Mutations in a minibinder against the ATP-binding protein Mkl

The target was Mkl, a putative ribonucleotide transport ATP-binding protein from Chlamydiia, possibly represented here by a single domain. The site comprised several beta strands and neighboring helices and loops, which a 91-residue minibinder met with three helices and a short strand.

Target sequence: MKPMGMLFQGAALFDSMNVGENTAFYLRQHPESAYSEFEILERVAESLKMVGLEGTQKKMPSELSGGMRKRAALARLIVYRPQIILYDEPTTGLDPITSMQISELINQTKAELKATSIVVTHDIRSALEVGDRLAFHNDGKIAQIAPRNDFLKINDPLLNDFFNNAFIDKKIFYKPKQSGDS

Starting binder: MSEEERERILRKLRRQLVNAIAQLAAVKTGRLIIFNDPNVNPKHFSVEGLERRIAKVEELIERALKGDFEGVSEELEELLRSIFSSEDEDQ

The predicted pose of the binder on its target:
């Protein structure tokens, strides 16, 4: 059974292992089935290709940029071919350019794996930039959920306070439906 | 059931427990959850939904540790499949 959901929290690579070893680490320790060495290396190569790090297996973490480290950490996570990836605050604290690169990586990973992305964040601006269907979580429950443009129209006092405290101009974030969107 | 198969089932259960606990921690700190897949039922990613999943996985682990593996894999698979259920139960 594929892992149903995996948490991506950051680039905590094992500094004593190269990128290939990091990527294979959990697969080698806890295989769902017996993989040959060839199958593991093949899966590692595929996972690294998905995150834009093709051919970097022998590099040490110290040789990677911060963006490459995040990509390598994601490769280690996706080596299991999960059905769902939950990203915990993936863009919090990042400059706008790096934030956009992480958002693109999330979308690329979804497309390559044909997997579901779930993003948890307090950053409404980032959520509105990348989200198709947003849920407002309150008191342990999904209080409101709607497609992006309908979400912006919700008249809920708690959600309105959240938008106001973030100084959101809802008109700037309205996104006309594009051809090919589902 | 072989000892190897029993150990494999326990590893799978423990992995699912760790994942669910981490997901619960993430959801508790976030105010927004973005679902980019219409087939995912969002109720399973509320605090209550994740607590229910954790409790079920803990029950399965407890049974397995007592040596009772009957139905354990099947119940785990059903639990995980339900995340993509098209039918909702009322809250």
């Amino acid at each position: 059974m594929k892992p149903m959901g995996m948490l991506f929290q950051g680039a905590a690579l094992f500094d004593s292992m190269n990128v290939g070893e990091n990527t294979a680490f959990y697969l080698r320790q806890h295989p769902e089935s017996a993989y040959s060495e060839f199958e593991i290396l093949e899966r590692v190569a595929e996972s690294l290709k998905m995150v834009g790090l093709e051919g970097t297996q022998k590099k040490m973490p110290s040789e990677l940029s911060g963006g490459m480290r995040k990509r390598a950490a994601l490769a280690r996570l996706i080596v299991y071919r999960p059905q769902i990836i939950l990203y915990d605050e993936p863009t919090t604290g990042l400059d706008p350019i790096t934030s956009m690169q992480i958002s693109e990586l999330i979308n690329q990973t979804k497309a390559e794996l044909k997997a579901t992305s779930i993003v948890v964040t307090h950053d409404i601006r980032s959520a509105l930039e990348v989200g198709d269907r947003l849920a407002f979580h309150n008191d342990g429950k999904i209080a409101q959920i709607a497609p992006r443009n309908d979400f912006l129209k919700i008249n809920d006092p708690l959600l309105n306070d959240f938008f106001n405290n973030a100084f959101i101009d809802k008109k700037i974030f309205y996104k006309p439906k594009q051809s090919g969107d589902s | 059931m072989s000892e190897e198969e029993r150990e494999r089932i326990l590893r799978k259960l423990r992995r699912q427990l760790v994942n669910a606990i981490a997901q619960l921690a993430a959801v508790k700190t976030g105010r927004l959850i973005i679902f980019n897949d219409p087939n995912v039922n969002p109720k399973h990613f509320s605090v209550e939904g994740l607590e229910r999943r954790i409790a079920k996985v803990e029950e399965l682990i407890e049974r397995a540790l007592k040596g009772d593996f009957e139905g354990v894999s099947e119940e785990l698979e059903e639990l995980l499949r339900s995340i993509f259920s098209s039918e909702d139960e009322d809250q």

All structures and effects on binding were computed, and none was tested experimentally. Mutations were always in the binder, and each mutant was compared with the baseline, the best design up to that point.

With glutamine in place of Leu32, methionine in place of Ile34 and glutamate in place of Asp37, predicted affinity fell sharply. No reliable pose remained. Leu32 had packed among target Ile124, Phe136, Phe151 and Phe162, probably poor company for a polar amide. Ile34 had paired with target Val119, and Asp37 had hydrogen-bonded to target Thr116.

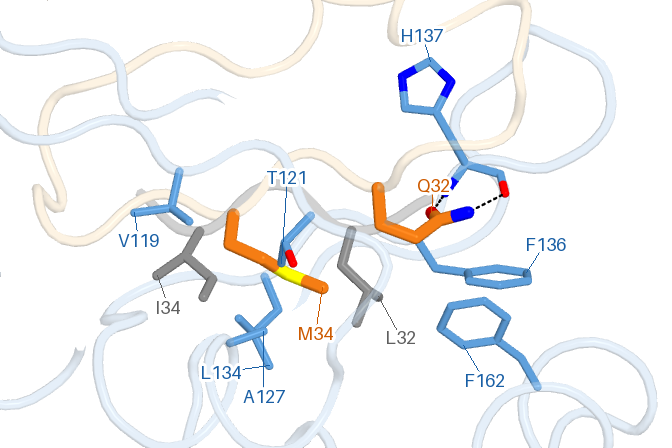
Glutamine in place of Leu32 and methionine in place of Ile34, with old side chains gray, new ones orange and target residues, including Val119 and Phe162, blue. The close-ups each come from a single predicted structure, whose polar contacts are dashed; the text counts only contacts that most of the models share.

Glutamate in place of Ala26 and threonine in place of Val47 were strongly disfavored by the calculation. The binder's placement became uncertain. Val47 had contacted target Gly140, while Ala26 had rested against target Asp88, where a larger, acidic side chain could bring crowding and repulsion.

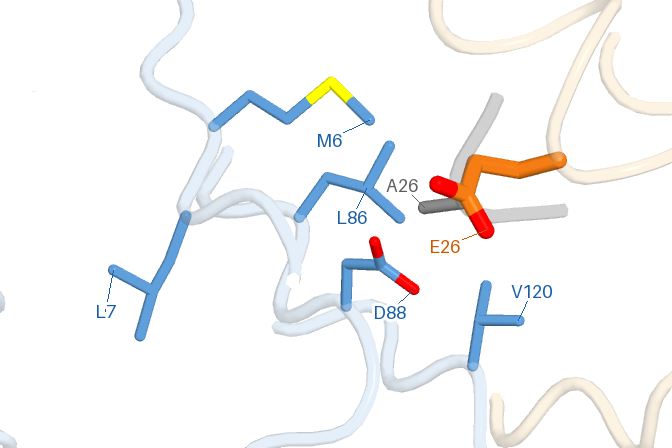
Glutamate in place of Ala26, with target Leu86, Asp88 and Val120.

Glycine in place of Phe35, tyrosine in place of Phe45 and serine in place of Phe84 were predicted to impair binding severely. No dependable complex emerged. The phenylalanines had together covered target Ile84, Leu86, Ile118 and Ile145, so removing two rings probably sacrificed hydrophobic packing.

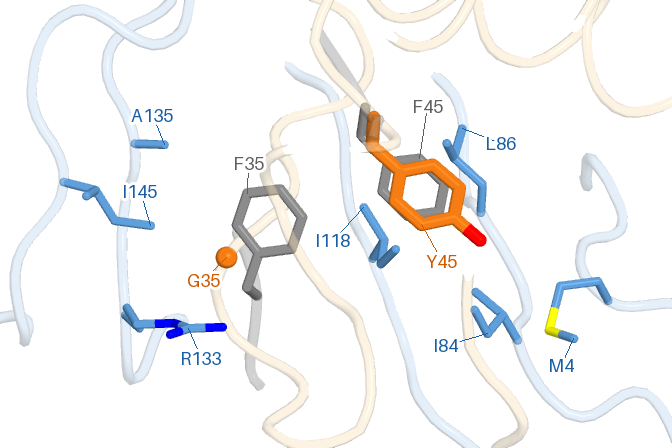
Glycine in place of Phe35 and tyrosine in place of Phe45, overlaid on the earlier pose with target Leu86, Ile118 and Ile145.

Lysine in place of Leu32, with isoleucine in place of both Asn36 and Val47, lowered predicted affinity greatly. The pose was unresolved. Lysine would have brought charge into a nonpolar pocket, and isoleucine could not reproduce the side-chain hydrogen bond from Asn36 to the backbone of target Asp132.

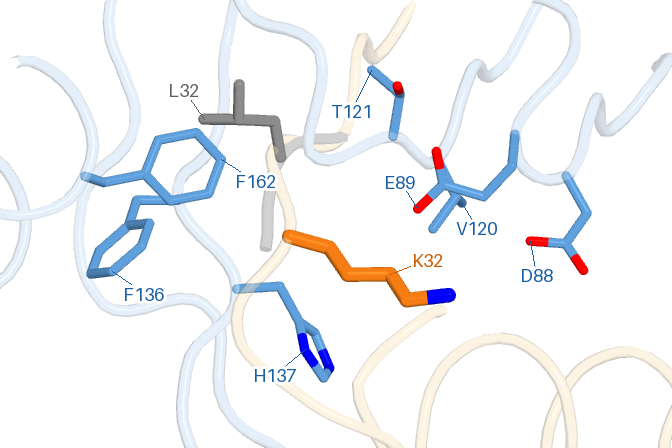
Lysine in place of Leu32, with target Thr121, Phe136 and Phe162.

Alanine in place of Gly30 was predicted to improve binding, and this mutant became the baseline. In the loop before the binder's strand, glycine had only grazed the target. Alanine packed against target Val120 and made a backbone hydrogen bond to target His137, which binder Val47 now also contacted. The added methyl group may have filled a small gap and steadied the loop.

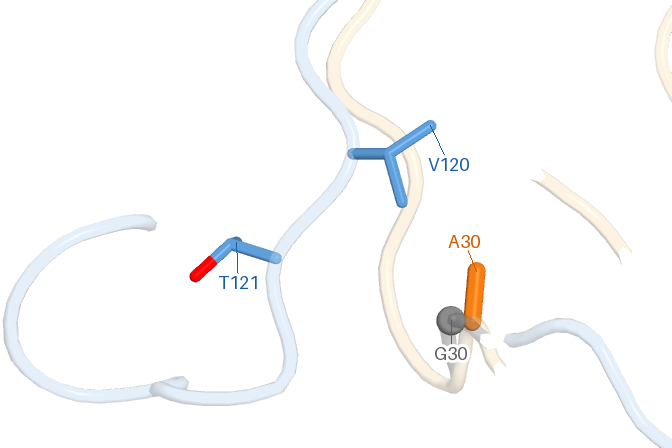
Alanine in place of Gly30, with target Val120 and Thr121.

With serine in place of both Asn19 and Val47, predicted affinity rose, and both mutations were kept. In the first helix, Ser19 hydrogen-bonded to the backbone of target Gly5, which asparagine had scarcely reached. In the second, Ser47 retained valine's backbone bonds and added a side-chain bond to target His137. Either hydroxyl could have contributed.

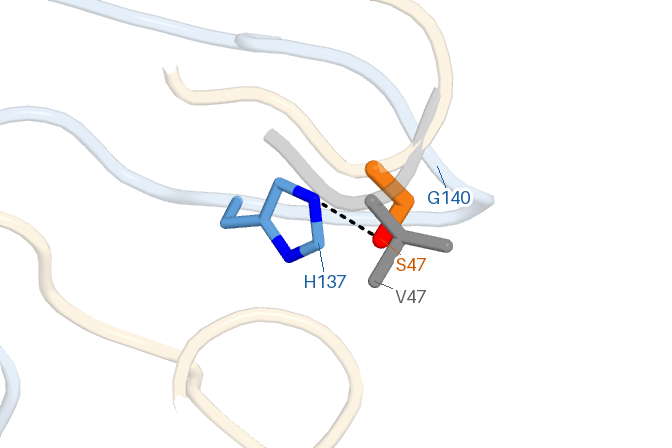
Serine in place of Val47, with target His137 and Gly140.

Leucine in place of both Arg15 and Pro42, with glycine in place of Glu48, was heavily disfavored by the calculation. Leu15 touched target Pro31 but lacked arginine's salt bridge to target Glu32, although binder Lys12 formed one instead. Leu42 kept proline's contact with target Ile145, while Gly48 lost packing against target Gly140 and Lys141. Glycine may also have loosened the second helix.

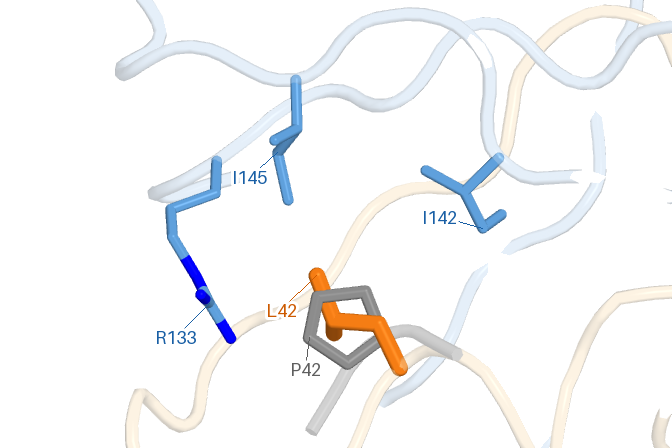
Leucine in place of Pro42, with target Arg133, Ile142 and Ile145.

Glycine in place of Ala30, valine in place of Phe45 and threonine in place of Ile83 brought a steep fall in predicted affinity. No convincing pose was found. Besides removing the helpful methyl group, this mutant shrank side chains that had covered target Ile84, Ile118 and Met4.

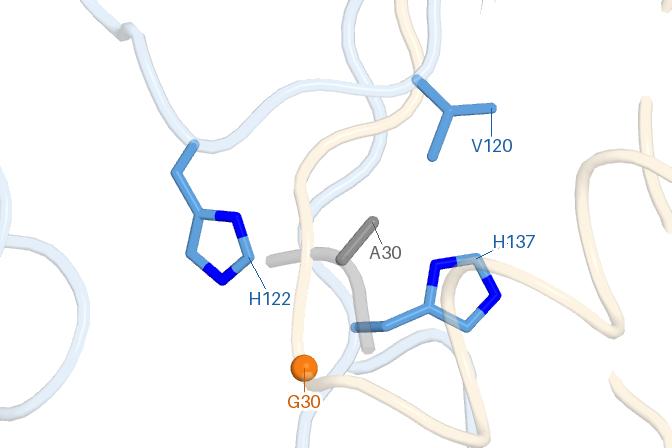
Glycine in place of Ala30, with target Val120, His122 and His137.

Arginine in place of Lys12, glutamate in place of Lys43 and serine in place of Glu89 were favored by the calculation and joined the baseline. None of these positions had contacted the target consistently, and afterward only Glu43 brushed it, at Ile142. Binder Phe35 lost packing against target Ala135. The contacts did not explain the gain.

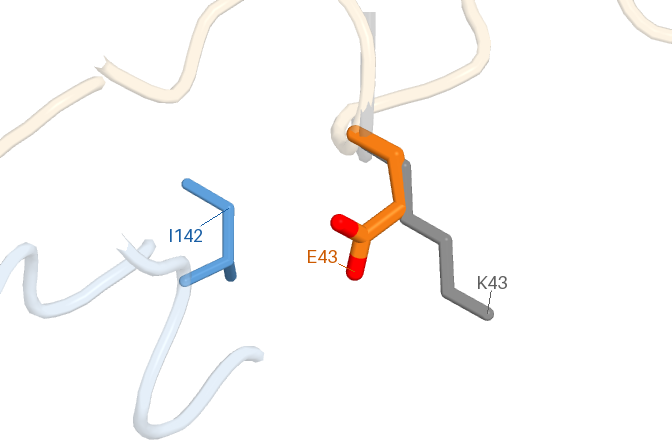
Glutamate in place of Lys43, with target Ile142.

With leucine in place of both Ala26 and Arg31, and glutamine in place of Val40, predicted affinity dropped steeply. The binder could not be placed reliably. Leucine may have been too bulky beside target Asp88, and it could not replace the hydrogen bond from Arg31 to target Asn138. Val40 had packed against target Thr116.

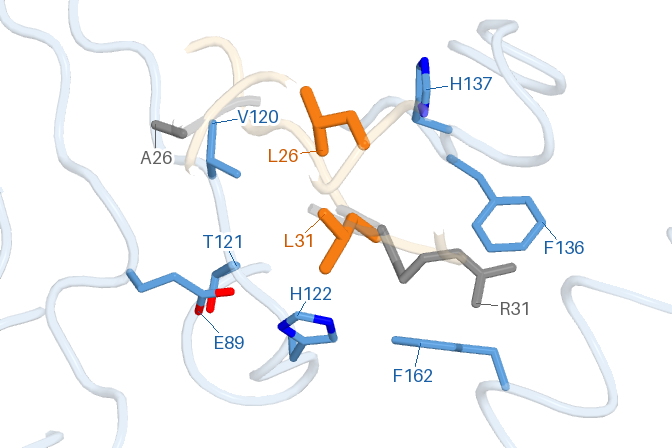
Leucine in place of Arg31 and Ala26, with target Val120, Phe136 and Phe162.

Lysine in place of Arg31, alanine in place of Phe35 and valine in place of Ser47 were predicted to impair binding greatly. The resulting pose was doubtful. Likely costs included the ring that had lain against target Ile118, Arg133 and Ile145, and the hydroxyl that had bonded to target His137.

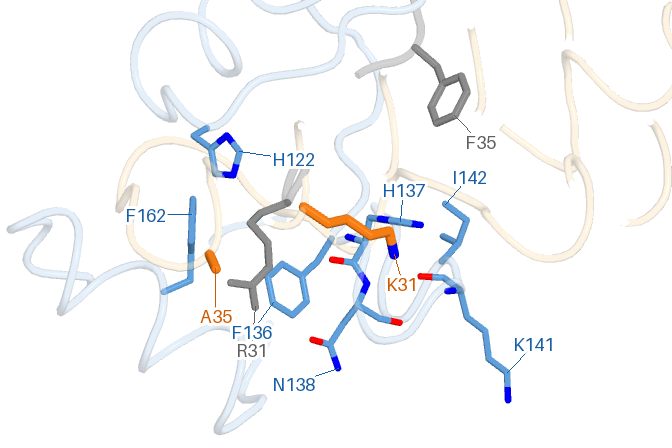
Alanine in place of Phe35 and lysine in place of Arg31, overlaid on the earlier pose with target Phe136, His137 and Asn138.

Serine in place of Ala22 left predicted affinity essentially unchanged and was not kept. This first-helix alanine had no consistent contact in the baseline, and serine only skimmed target Leu7. Elsewhere, binder Arg12 reached target Met1, while binder Val27 lost its backbone bond to target His137.

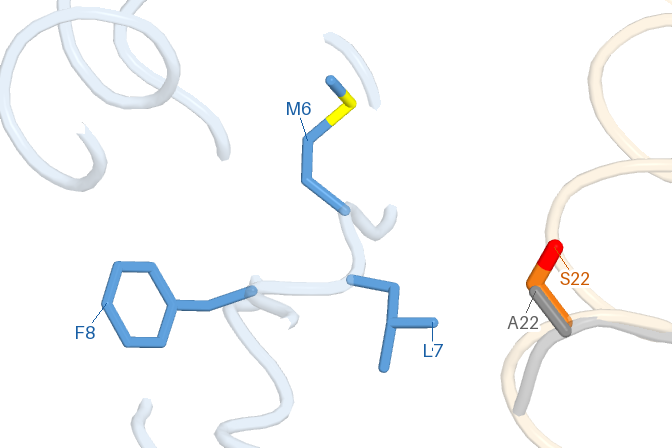
Serine in place of Ala22, with target Met6, Leu7 and Phe8.

Proline in place of Ala26, tyrosine in place of Phe35 and glutamate in place of Asp37 were strongly disfavored by the calculation. No clear binding arrangement remained. Proline, lacking a backbone amide hydrogen, may have disrupted the first helix. Tyrosine added a hydroxyl near nonpolar target residues, and glutamate lengthened the side chain that had bonded to target Thr116.

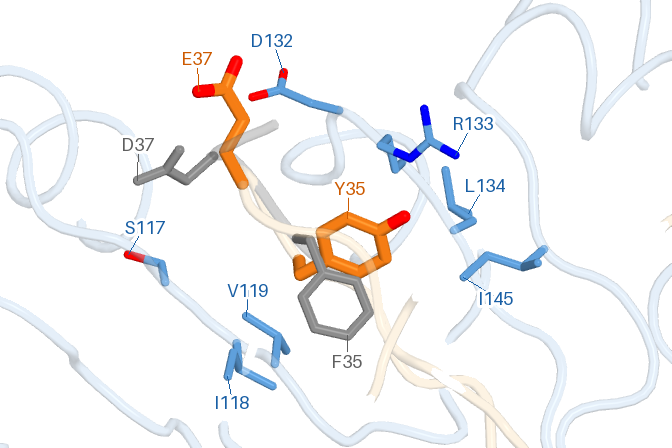
Tyrosine in place of Phe35 and glutamate in place of Asp37, with target Ile118, Arg133 and Ile145.

With lysine in place of both Arg11 and Leu32, predicted affinity fell far below the baseline. The complex was poorly defined. Lysine preserved the charge with which Arg11 had paired with target Glu32, making a charge in the hydrophobic pocket around Leu32 the likelier cause, though neither mutation was tested alone.

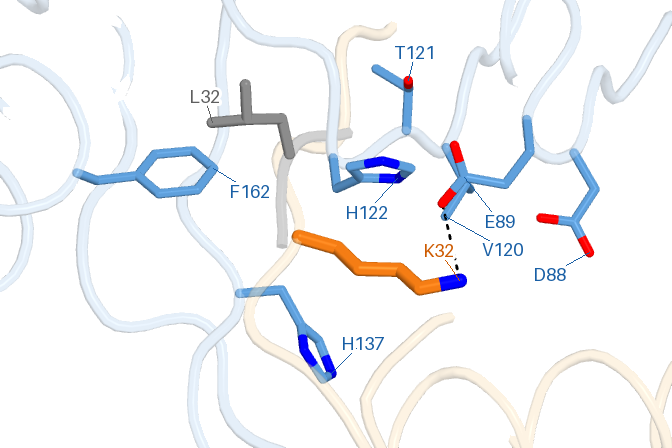
Lysine in place of Leu32, with target Val120, Thr121 and Phe162.

Methionine in place of Ile34, isoleucine in place of Val40 and valine in place of Phe45 were predicted to impair binding severely. No trustworthy pose emerged. Ile34 had fitted among target Val119, Ala127, Val130 and Leu134, while loop residues Val40 and Phe45 had met target Thr116 and Ile118, respectively. All the replacements were nonpolar, suggesting that shape mattered too.

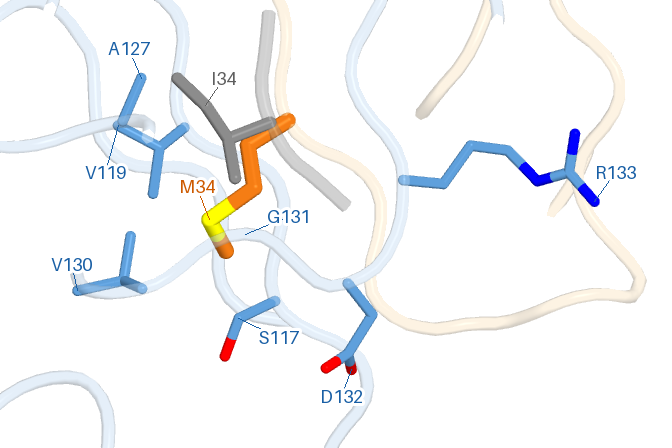
Methionine in place of Ile34, with target Val119, Ala127 and Val130.

Methionine in place of Ala30 and alanine in place of Arg53 lowered predicted affinity sharply. The binder had no settled position. Methionine may have overfilled the space beside target Val120. Arg53 had made no lasting target contact, but an effect on the binder's own fold remained possible.

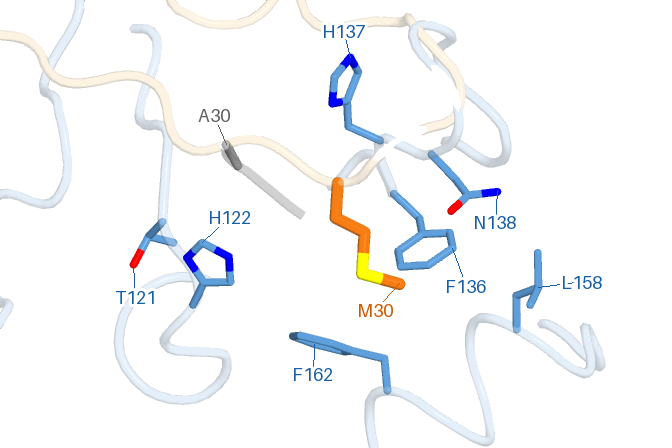
Methionine in place of Ala30, overlaid on the earlier pose with target Thr121, His122 and His137.

Valine in place of Ala22 was heavily disfavored by the calculation. Neither residue contacted the target steadily, yet binder Arg11 and Arg15 lost their salt bridges to target Glu32, and binder Gln23 switched from target Leu86 to Met6. Since serine had been tolerated, valine's branched bulk may have shifted the first helix.

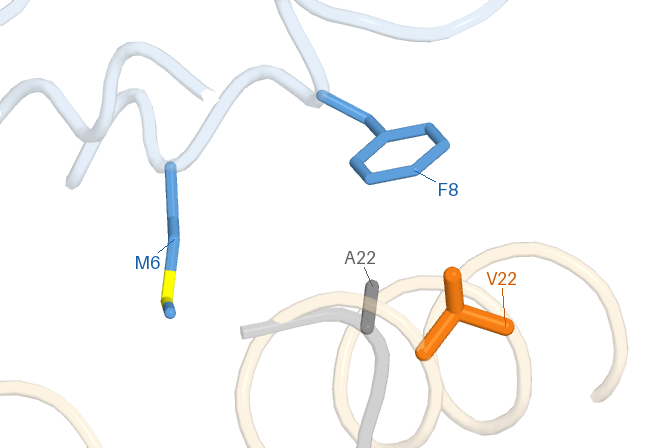
Valine in place of Ala22, with target Met6 and Phe8.

The best design carried Arg12, Ser19, Ala30, Glu43, Ser47 and Ser89. Its predicted affinity was far above that of the start, and its interface was modeled with confidence.

Final binder: MSEEERERILRRLRRQLVSAIAQLAAVKTARLIIFNDPNVNPEHFSSEGLERRIAKVEELIERALKGDFEGVSEELEELLRSIFSSEDSDQ

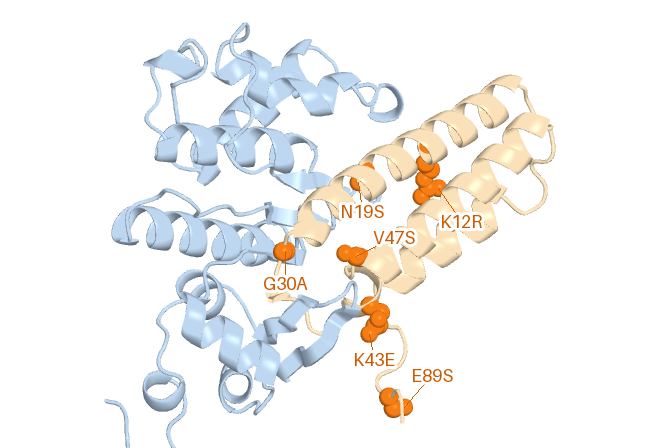
The final complex, with the target pale blue, the binder pale orange and side chains that differ from the start as orange spheres.

Overall, the predictions favored a binder strand at positions 32 to 35 that paired with the target's backbone and presented well-fitting hydrophobic side chains: leucine at 32, isoleucine at 33 and 34, and phenylalanine at 35. Around it they favored arginine at 31, aspartate at 37, phenylalanine at 45, serine at 47 beside target His137, and arginines at 11 and 15 facing target Glu32. Small residues suited binder positions 22, 26 and 30, with alanine preferred to glycine at 30.

The predictions argued against polar or charged residues at 32, loss of the rings at 35 and 45, and added bulk at the small positions. Only positions 22 and 30 were mutated alone, so the other preferences remained inferences from contacts and combined mutations.